# Reshaping a nanobody against the lipoprotein LpqN

The surface covered by this nanobody centered on a loop of LpqN, a Corynebacterium lipoprotein, and on the strands to either side. It offered acidic side chains, exposed backbone and a nonpolar proline and phenylalanine.

Target sequence, possibly a single domain of the protein: MNVIAYDKSISEAPLANATAQLEQCSAMTVEVAGITQNVTTEQRPFEADASDGYAMVQTTESGDGAPLQVYTTVAEKNGVIVTIGVSTADEASIQAVNDTLDMILERV

Starting nanobody: QVQLVESGGGLVQAEGSLRLSCLVSGDVPVIVSMGWYRQAPGKQREFVARITSKGDIKYADSVRGRFTISKDNSKKTLYLQMGSLQPEDTAVYYCRLAGYSIYWGQGTQVTVSS

The predicted pose of the binder on its target:
């Protein structure tokens, strides 16, 4: 579990457009060192005591391995941006991330 | 685009009542909850009340017993019935919708005079 919190920078785009951005980039194909990787992004419901935020699962598949899934949530409250991610998408890990986010947002 | 439009704010004497409305326009793919926040001058925005899509309701301690949140899904409208109003309730009240992202209304002013 990786946690990053920082002051909102003056040049950052508002999080309010996150849904539109996710819809535009929900699936893509990239090539890394000759290996084709399929990357998909699924929006997840977001409810936290924050002024803005979103959550997603990003799945990366290649031809010779198990899929890699990353759950990421991003929240903005009181001029602070909190980003939490975990390299899994099982429901227990997602719940732990969301609980950690709620605990952090109570102190922001 | 999704828009939340509050109405029903105004000036009222202490111990008075107001009913706030929030109309949801546009298509919202997922609704987890809707609620009310408020911000007094010089203060941070604070939670007032919310109702989930399953009907679970939560209130801030400061408004419990005086305020009632409700919704009318056929009208796409969220309500806040505010009773026993005090000067401390003076704030801009914001409608909030939580789904895949967070949506805010522009706010409606509530002013409670003594």
């Amino acid at each position: 579990m990786n946690v990053i919190a920082y002051d909102k920078s003056i040049s950052e785009a508002p999080l309010a457009n996150a849904t539109a951005q996710l819809e535009q980039c929900s699936a893509m194909t990239v090539e890394v060192a000759g290996i084709t990787q399929n990357v998909t992004t699924e929006q997840r419901p977001f409810e936290a005591d924050a002024s803005d935020g979103y959550a997603m699962v990003q799945t990366t598949e290649s031809g010779d391995g198990a899929p890699l899934q990353v759950y990421t949530t991003v929240a903005e409250k009181n001029g602070v941006i909190v980003t939490i991610g975990v390299s899994t998408a099982d429901e227990a890990s997602i719940q732990a991330v969301n609980d950690t986010l709620d605990m952090i947002l109570e102190r922001v | 685009q999704v828009q939340l439009v509050e109405s029903g704010g105004g000036l009222v004497q202490a111990e008075g009542s107001l009913r706030l409305s929030c109309l949801v326009s546009g298509d919202v793919p997922v609704i987890v909850s809707m609620g009310w926040y408020r911000q007094a001058p010089g203060k941070q925005r604070e939670f007032v009340a919310r109702i989930t899509s399953k009907g679970d309701i939560k209130y801030a301690d400061s408004v419990r017993g005086r305020f009632t949140i409700s919704k009318d899904n056929s009208k796409k409208t969220l309500y806040l019935q505010m009773g026993s109003l005090q000067p401390e309730d003076t704030a801009v009240y914001y409608c909030r919708l939580a789904g895949y992202s967070i949506y805010w209304g522009q706010g409606t002013q509530v002013t409670v005079s003594s």

All structures and binding changes here were computed from predicted interfaces, and none was measured. Numbering runs sequentially along each chain and follows no antibody scheme.

At the start, the binder's CDR3 lay along the target from Q43 to D52, while CDR1 met the target's E47. The binder's framework residues Y37, Q44 and W104 hydrogen-bonded to the target's D49, N78 and S51 backbone, respectively. Each variant was built from the working design, the best one so far, and compared with it.

## 1. Positions 99 and 102

With G to F at position 99 and I to M at position 102, predicted binding fell sharply. In CDR3, G99 had made a backbone-to-backbone hydrogen bond with the target's F46, and I102 had rested against the target's F46 and D52. The variant found no reliable pose. A ring replacing glycine could have crowded the backbone pairing, but the two substitutions could not be separated.

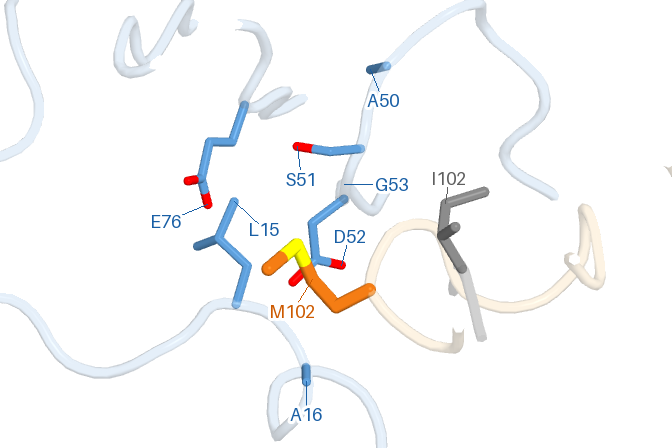
I to M at position 102, overlaid on the earlier pose near target A50, S51 and D52, with the old side chain gray, the new one orange and target residues blue. Each close-up shows one of several predicted models, with close polar atoms joined by dashes; a bond that most other predictions lack is treated as absent in the text.

## 2. Positions 33 and 102

Against the working design, S to A at position 33 with I to R at position 102 was predicted to make a far poorer binder. No dependable pose emerged. Alanine lacked the hydroxyl with which CDR1's S33 had bonded to the target's E47, and arginine brought a charge to a partly nonpolar site. Either might have been costly.

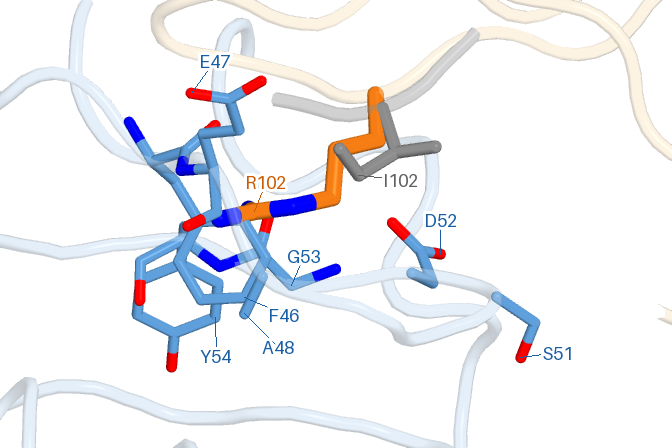
I to R at position 102, overlaid on the earlier pose near target F46, S51 and D52.

## 3. Positions 30 and 101

Once V to I at position 30 and S to A at position 101 were made, binding was expected to be better. In CDR1, V30 had held no steady contact, whereas the longer isoleucine reached the target's P45. In CDR3, S101 had grazed the target's T19 and G53, and alanine grazed only G53. The binder's R96 also gained a salt bridge to the target's E47.

The new nonpolar contact and charge pair plausibly helped, though neither substitution was tested alone. Both entered the working design.

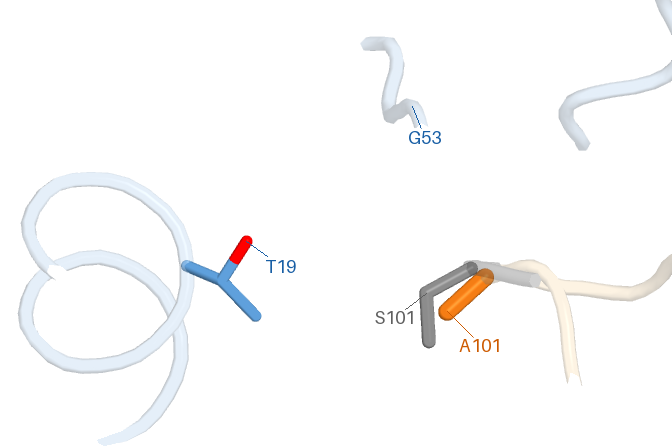
S to A at position 101, with target T19 and G53.

## 4. Positions 30 and 98

For the variant with I to L at position 30 and A to R at position 98, the modelled interface bound far worse. I30 had touched the target's P45, and CDR3's A98 had sat just within reach of the target's F46 and E47. Arginine might seem a natural partner for that glutamate, yet no convincing pose formed. It may have been too large, although leucine's different branching could also have mattered.

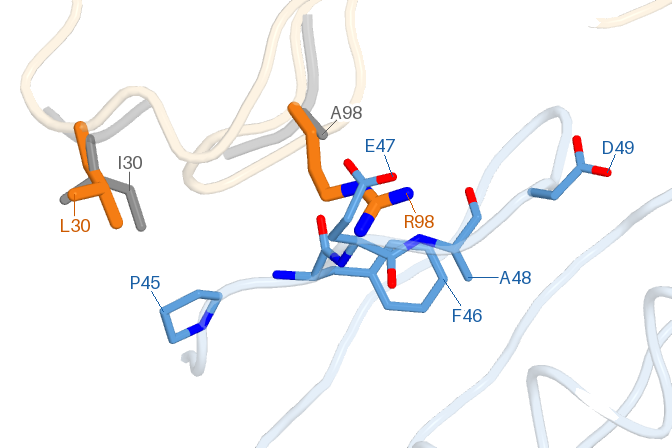
A to R at position 98 and I to L at position 30, overlaid on the earlier pose beside target P45, F46 and E47.

## 5. Positions 100 and 101

Predicted binding under Y to F at position 100 and A to I at position 101 was severely impaired. CDR3's Y100 had lain across the target's Q43, R44 and P45, while A101 had only brushed the target's G53. The variant lost a hydroxyl and gained a branched side chain next door. Without a trustworthy pose, their effects could not be told apart.

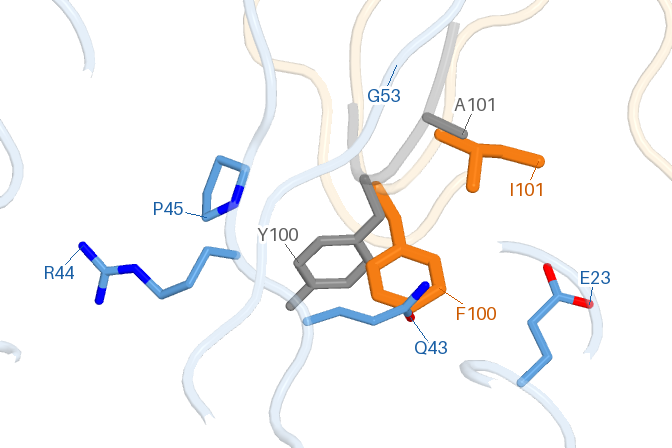
Y to F at position 100 and A to I at position 101, overlaid on the earlier pose near target Q43, R44, P45 and G53.

## 6. Position 102

In simulations of the complex, the variant with I to L at position 102 was predicted to bind more favorably than the working design. Leucine kept isoleucine's contacts with the target's F46 and D52 and also reached A50. The two side chains are equal in size, but leucine branches farther from the backbone, which probably fitted this patch better. L102 was carried forward.

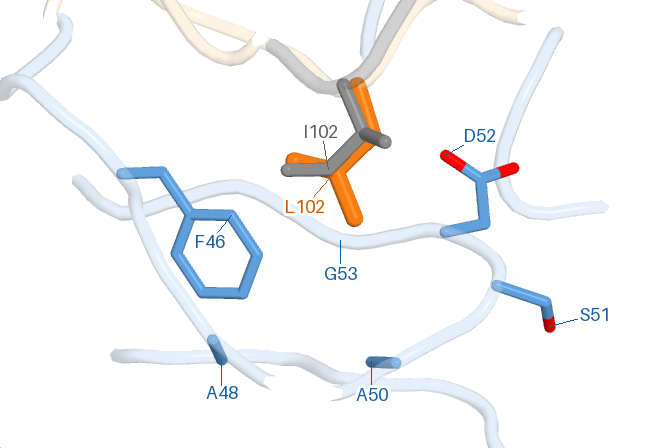
I to L at position 102, with target F46, A50 and D52.

## 7. Positions 30 and 102

With I to Y at position 30 and L to I at position 102, computed binding dropped steeply. Tyrosine still touched the target's P45. Isoleucine kept the target's F46 and D52 but traded A50 for S51, and the binder's A98 lost contact with the target's E47. Undoing the leucine gain likely explained part of the drop, and the bulky tyrosine may have added to it.

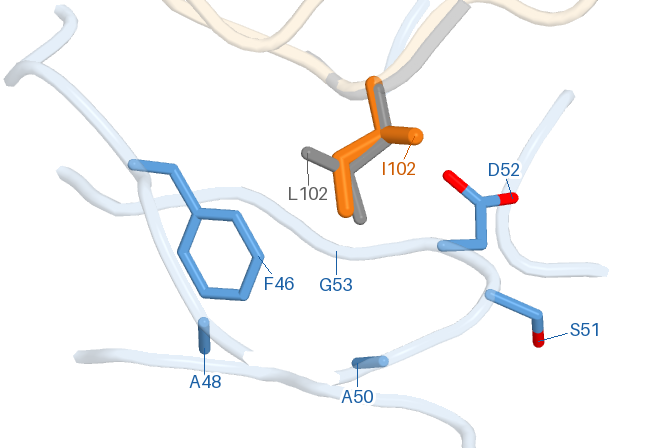
L to I at position 102, with target F46, A50, S51 and D52.

## 8. Position 100

On its own, Y to F at position 100 was predicted to leave a much poorer binder. Phenylalanine retained the target's P45 but lost Q43 and R44. The pose shifted, and the binder's S33 no longer bonded to the target's E47. Only a hydroxyl had been removed, so it presumably helped seat the ring against those polar residues, although no hydrogen bond from it was evident.

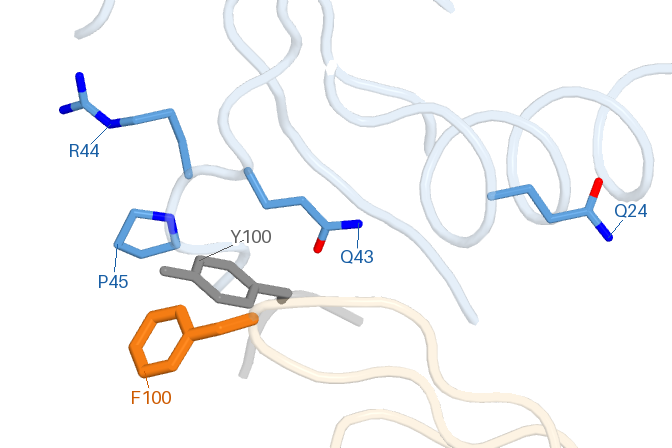
Y to F at position 100, with target Q43, R44 and P45.

## 9. Positions 57 and 100

When I to T at position 57 accompanied Y to F at position 100, binding was expected to be far poorer. I57, in CDR2, had made no lasting target contact, and the variant could not be placed with confidence. Losing tyrosine's fit against the target's Q43 and R44 was probably explanation enough, so little was learned about threonine.

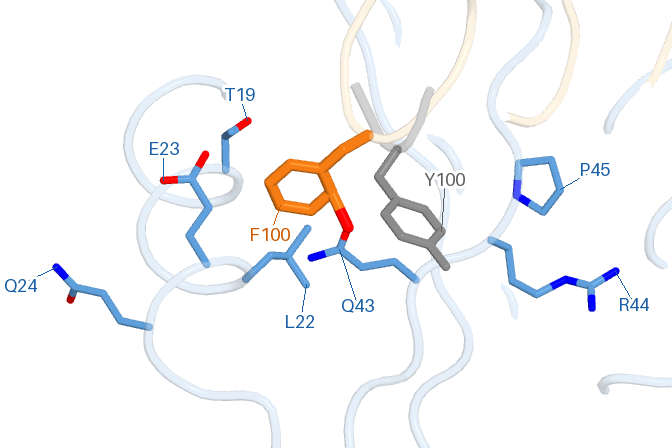
Y to F at position 100, with target Q43, R44 and P45.

## 10. Position 99

For the variant with G to R at position 99, the predicted interface bound much worse. No reliable pose remained to preserve the backbone bond to the target's F46. Glycine allows close approach and backbone angles that other residues resist. Either property could explain why this variant and the earlier one with phenylalanine here both fared badly.

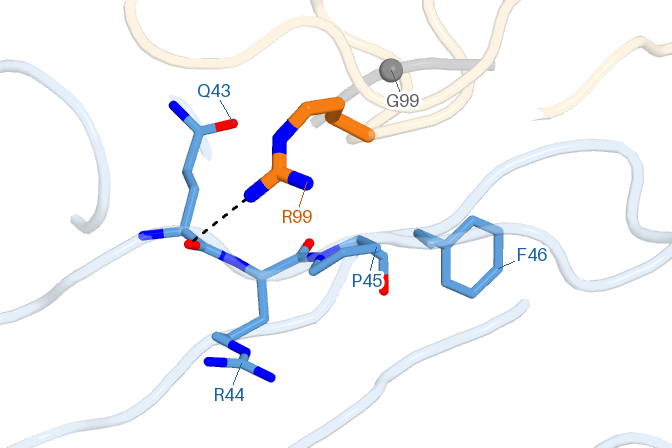
G to R at position 99, with target Q43, R44, P45 and F46.

## 11. Position 102

Modelled binding under L to H at position 102 was greatly impaired, and the pose became uncertain. Leucine had fitted against the target's F46, A50 and D52. A flat, polar ring was probably a poor replacement beside F46 and A50, even with an aspartate available as a partner.

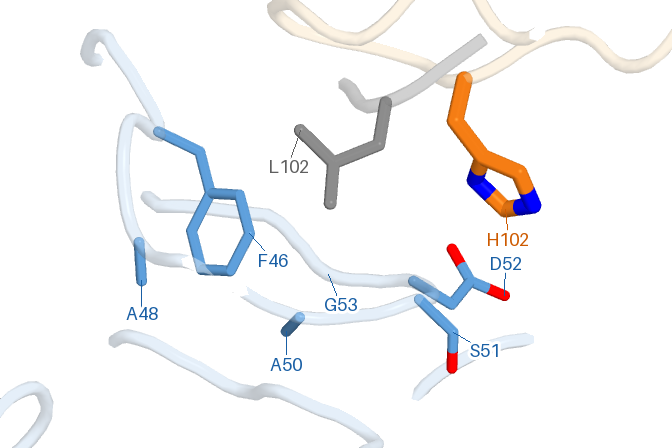
L to H at position 102, with target F46, A50 and D52.

## 12. Position 33

In simulations, the variant with S to H at position 33 was predicted to bind far less favorably than the working design. Serine had hydrogen-bonded to the target's E47. Histidine can also donate such a bond, but no dependable pose appeared, suggesting that the site needed a small side chain as well as a donor.

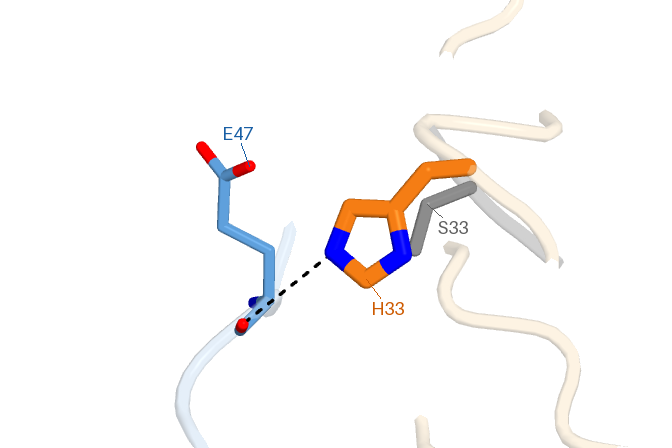
S to H at position 33, with target E47.

## 13. Positions 98 and 102

With A to H at position 98 and L to W at position 102, predicted binding fell a long way. Rings replaced both the methyl group against the target's E47 and the leucine against its F46, A50 and D52. The model could not settle on a pose, perhaps because one or both rings held CDR3 off the target.

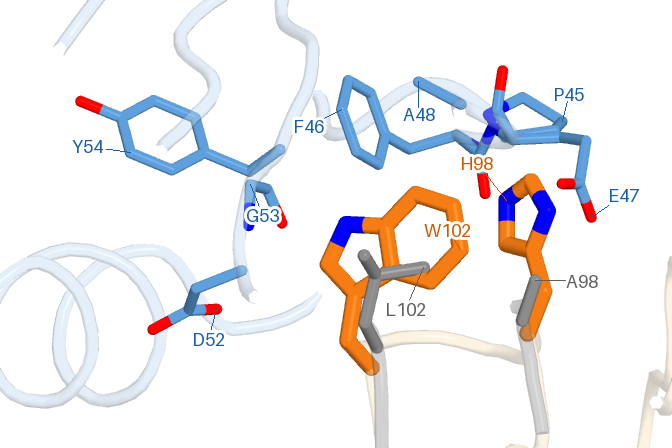
L to W at position 102 and A to H at position 98, overlaid on the earlier pose near target F46, E47 and D52.

## 14. Position 102

Against the working design, L to N at position 102 was predicted to give a far weaker binder, with no credible pose. Asparagine resembles leucine in outline but ends in a polar amide. The result suggested that contact with the target's F46 and A50 depended on nonpolar character as well as shape.

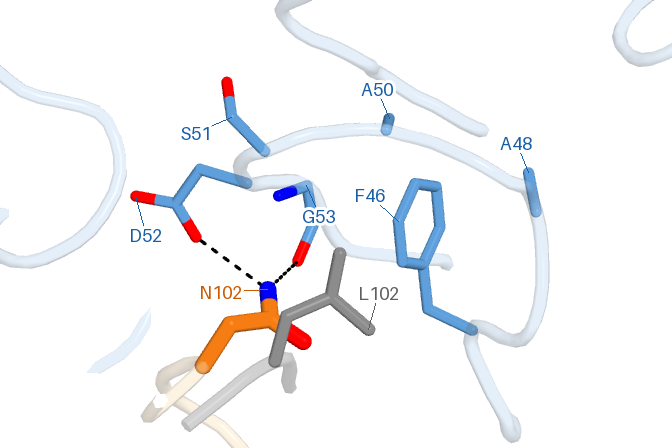
L to N at position 102, with target F46, A50 and D52.

## 15. Positions 98 and 100

Once A to Y at position 98 and Y to H at position 100 were made, binding was expected to be much poorer. The pose was again unresolved. Tyrosine may have crowded the target's E47, where alanine had fitted, while the shorter histidine may have failed to span the target's Q43, R44 and P45.

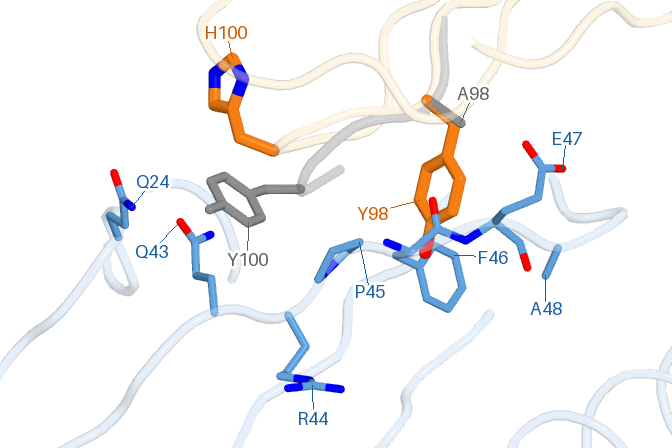
Y to H at position 100 and A to Y at position 98, overlaid on the earlier pose along target Q43 through E47.

## 16. Positions 57 and 101

For the variant with I to T at position 57 and A to R at position 101, the computed interface bound better. Threonine, like isoleucine, held no steady target contact. Where alanine had merely brushed the target's G53, arginine formed a salt bridge with D52, hydrogen-bonded to T19 and the G53 backbone, and lay against Y54. The binder's R96 lost its bond to the target's A50 backbone.

Arginine's reach and charge offered the likelier explanation, since they linked an acidic strand residue to a neighboring helix, but its effect was not isolated. Both substitutions joined the working design.

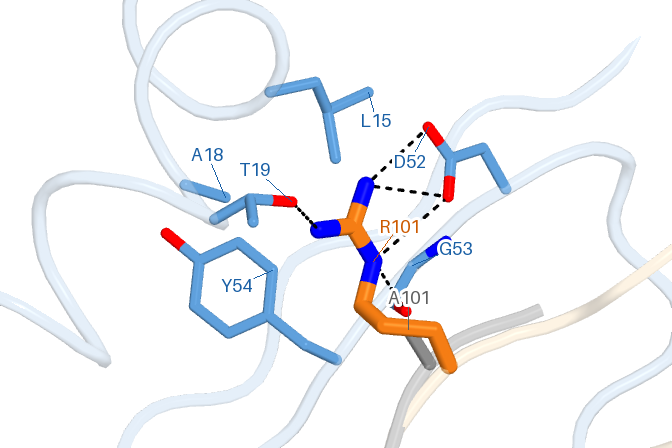
A to R at position 101, with target T19, D52, G53 and Y54.

## 17. Positions 33 and 96

Predicted binding under S to D at position 33 and R to Y at position 96 was badly impaired, leaving no reliable pose. The binder's S33 had hydrogen-bonded to the target's E47, while CDR3's R96 had formed a salt bridge with E47 and bonded to the target's A48 backbone. The pair removed a positive charge and added a negative one, probably turning attraction into repulsion.

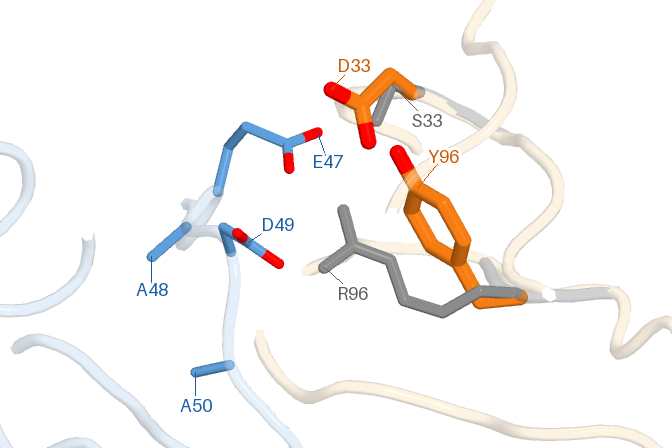
R to Y at position 96 and S to D at position 33, overlaid on the earlier pose near target E47, A48 and D49.

## 18. Positions 101 and 102

In simulations, the variant with R to S at position 101 and L to I at position 102 was predicted to bind far less favorably. Arginine's network shrank to a glancing touch on the target's G53, and isoleucine missed the target's A50. The binder's R45 lost its bond to the target's S51, and its R96 lost the salt bridge to E47. The binder's V32 and S33 gained contact with that glutamate and its R50 formed a salt bridge there, but these apparently could not compensate.

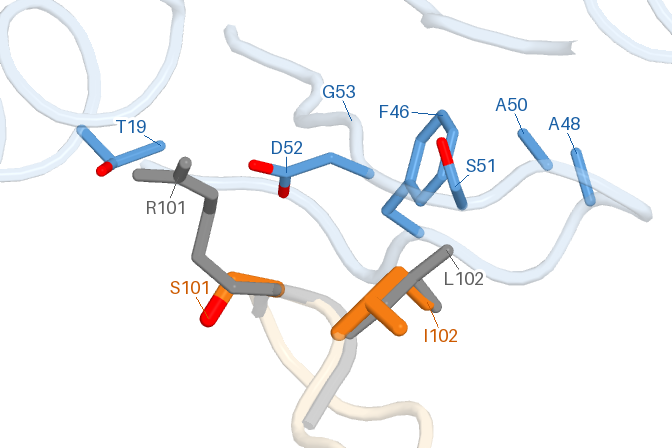
L to I at position 102 and R to S at position 101, with target T19, F46, A50, D52 and G53.

## 19. Positions 98 and 101

With A to S at position 98 and R to S at position 101, predicted binding fell. Alanine had only skimmed the target's F46 and E47, whereas S98 hydrogen-bonded to E47 and the F46 backbone. S101 bonded to the target's D52 and G53 backbone, and the binder's R96 regained the target's A50 backbone. Arginine's salt bridge and its reach to the target's T19 and Y54 were gone, however, and probably outweighed the new bonds. The working design was kept.

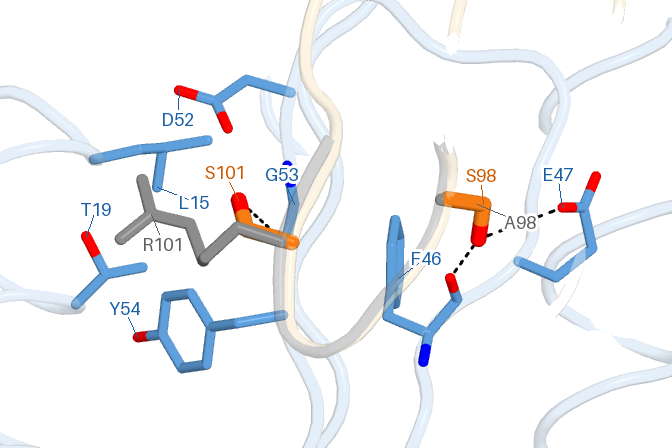
R to S at position 101 and A to S at position 98, with target T19, F46, E47, D52 and G53.

## The resulting design

The best design came from variant 16. It differed from the start by V to I at position 30, I to T at position 57, S to R at position 101 and I to L at position 102. It was predicted to bind far better than the starting nanobody, with a confidently modelled interface.

Final sequence: QVQLVESGGGLVQAEGSLRLSCLVSGDVPIIVSMGWYRQAPGKQREFVARITSKGDTKYADSVRGRFTISKDNSKKTLYLQMGSLQPEDTAVYYCRLAGYRLYWGQGTQVTVSS

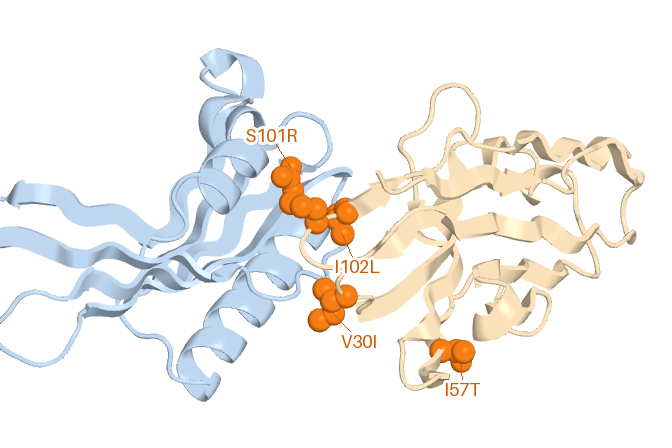
The whole final complex, with the target pale blue, the binder pale orange and the side chains that differ from the start as orange spheres.

## What this target wants from a binder

The predictions favored a close-fitting CDR3. Glycine at binder position 99 paired with the target's F46 backbone, and tyrosine at 100 covered the target's Q43, R44 and P45. Arginine at 101 reached the target's D52, T19, G53 and Y54, and leucine at 102 supplied nonpolar contact with F46 and A50.

Around the target's E47, they favored a positive arginine at binder position 96 and a small hydrogen-bond donor, serine, at 33. Isoleucine at 30 appeared to suit the target's P45, while threonine at 57 had no demonstrated role. The binder's framework residues Y37, Q44, R45 and W104 hydrogen-bonded to the target's D49, N78 and S51, but were never varied.

The predictions argued against large side chains at binder position 99, histidine at 33, removal of the hydroxyl at 100 and polar residues at 102. Bulk at 98, negative charge facing the target's E47 and shortening the arginine at 101 also looked unfavorable, although that evidence came only from paired substitutions.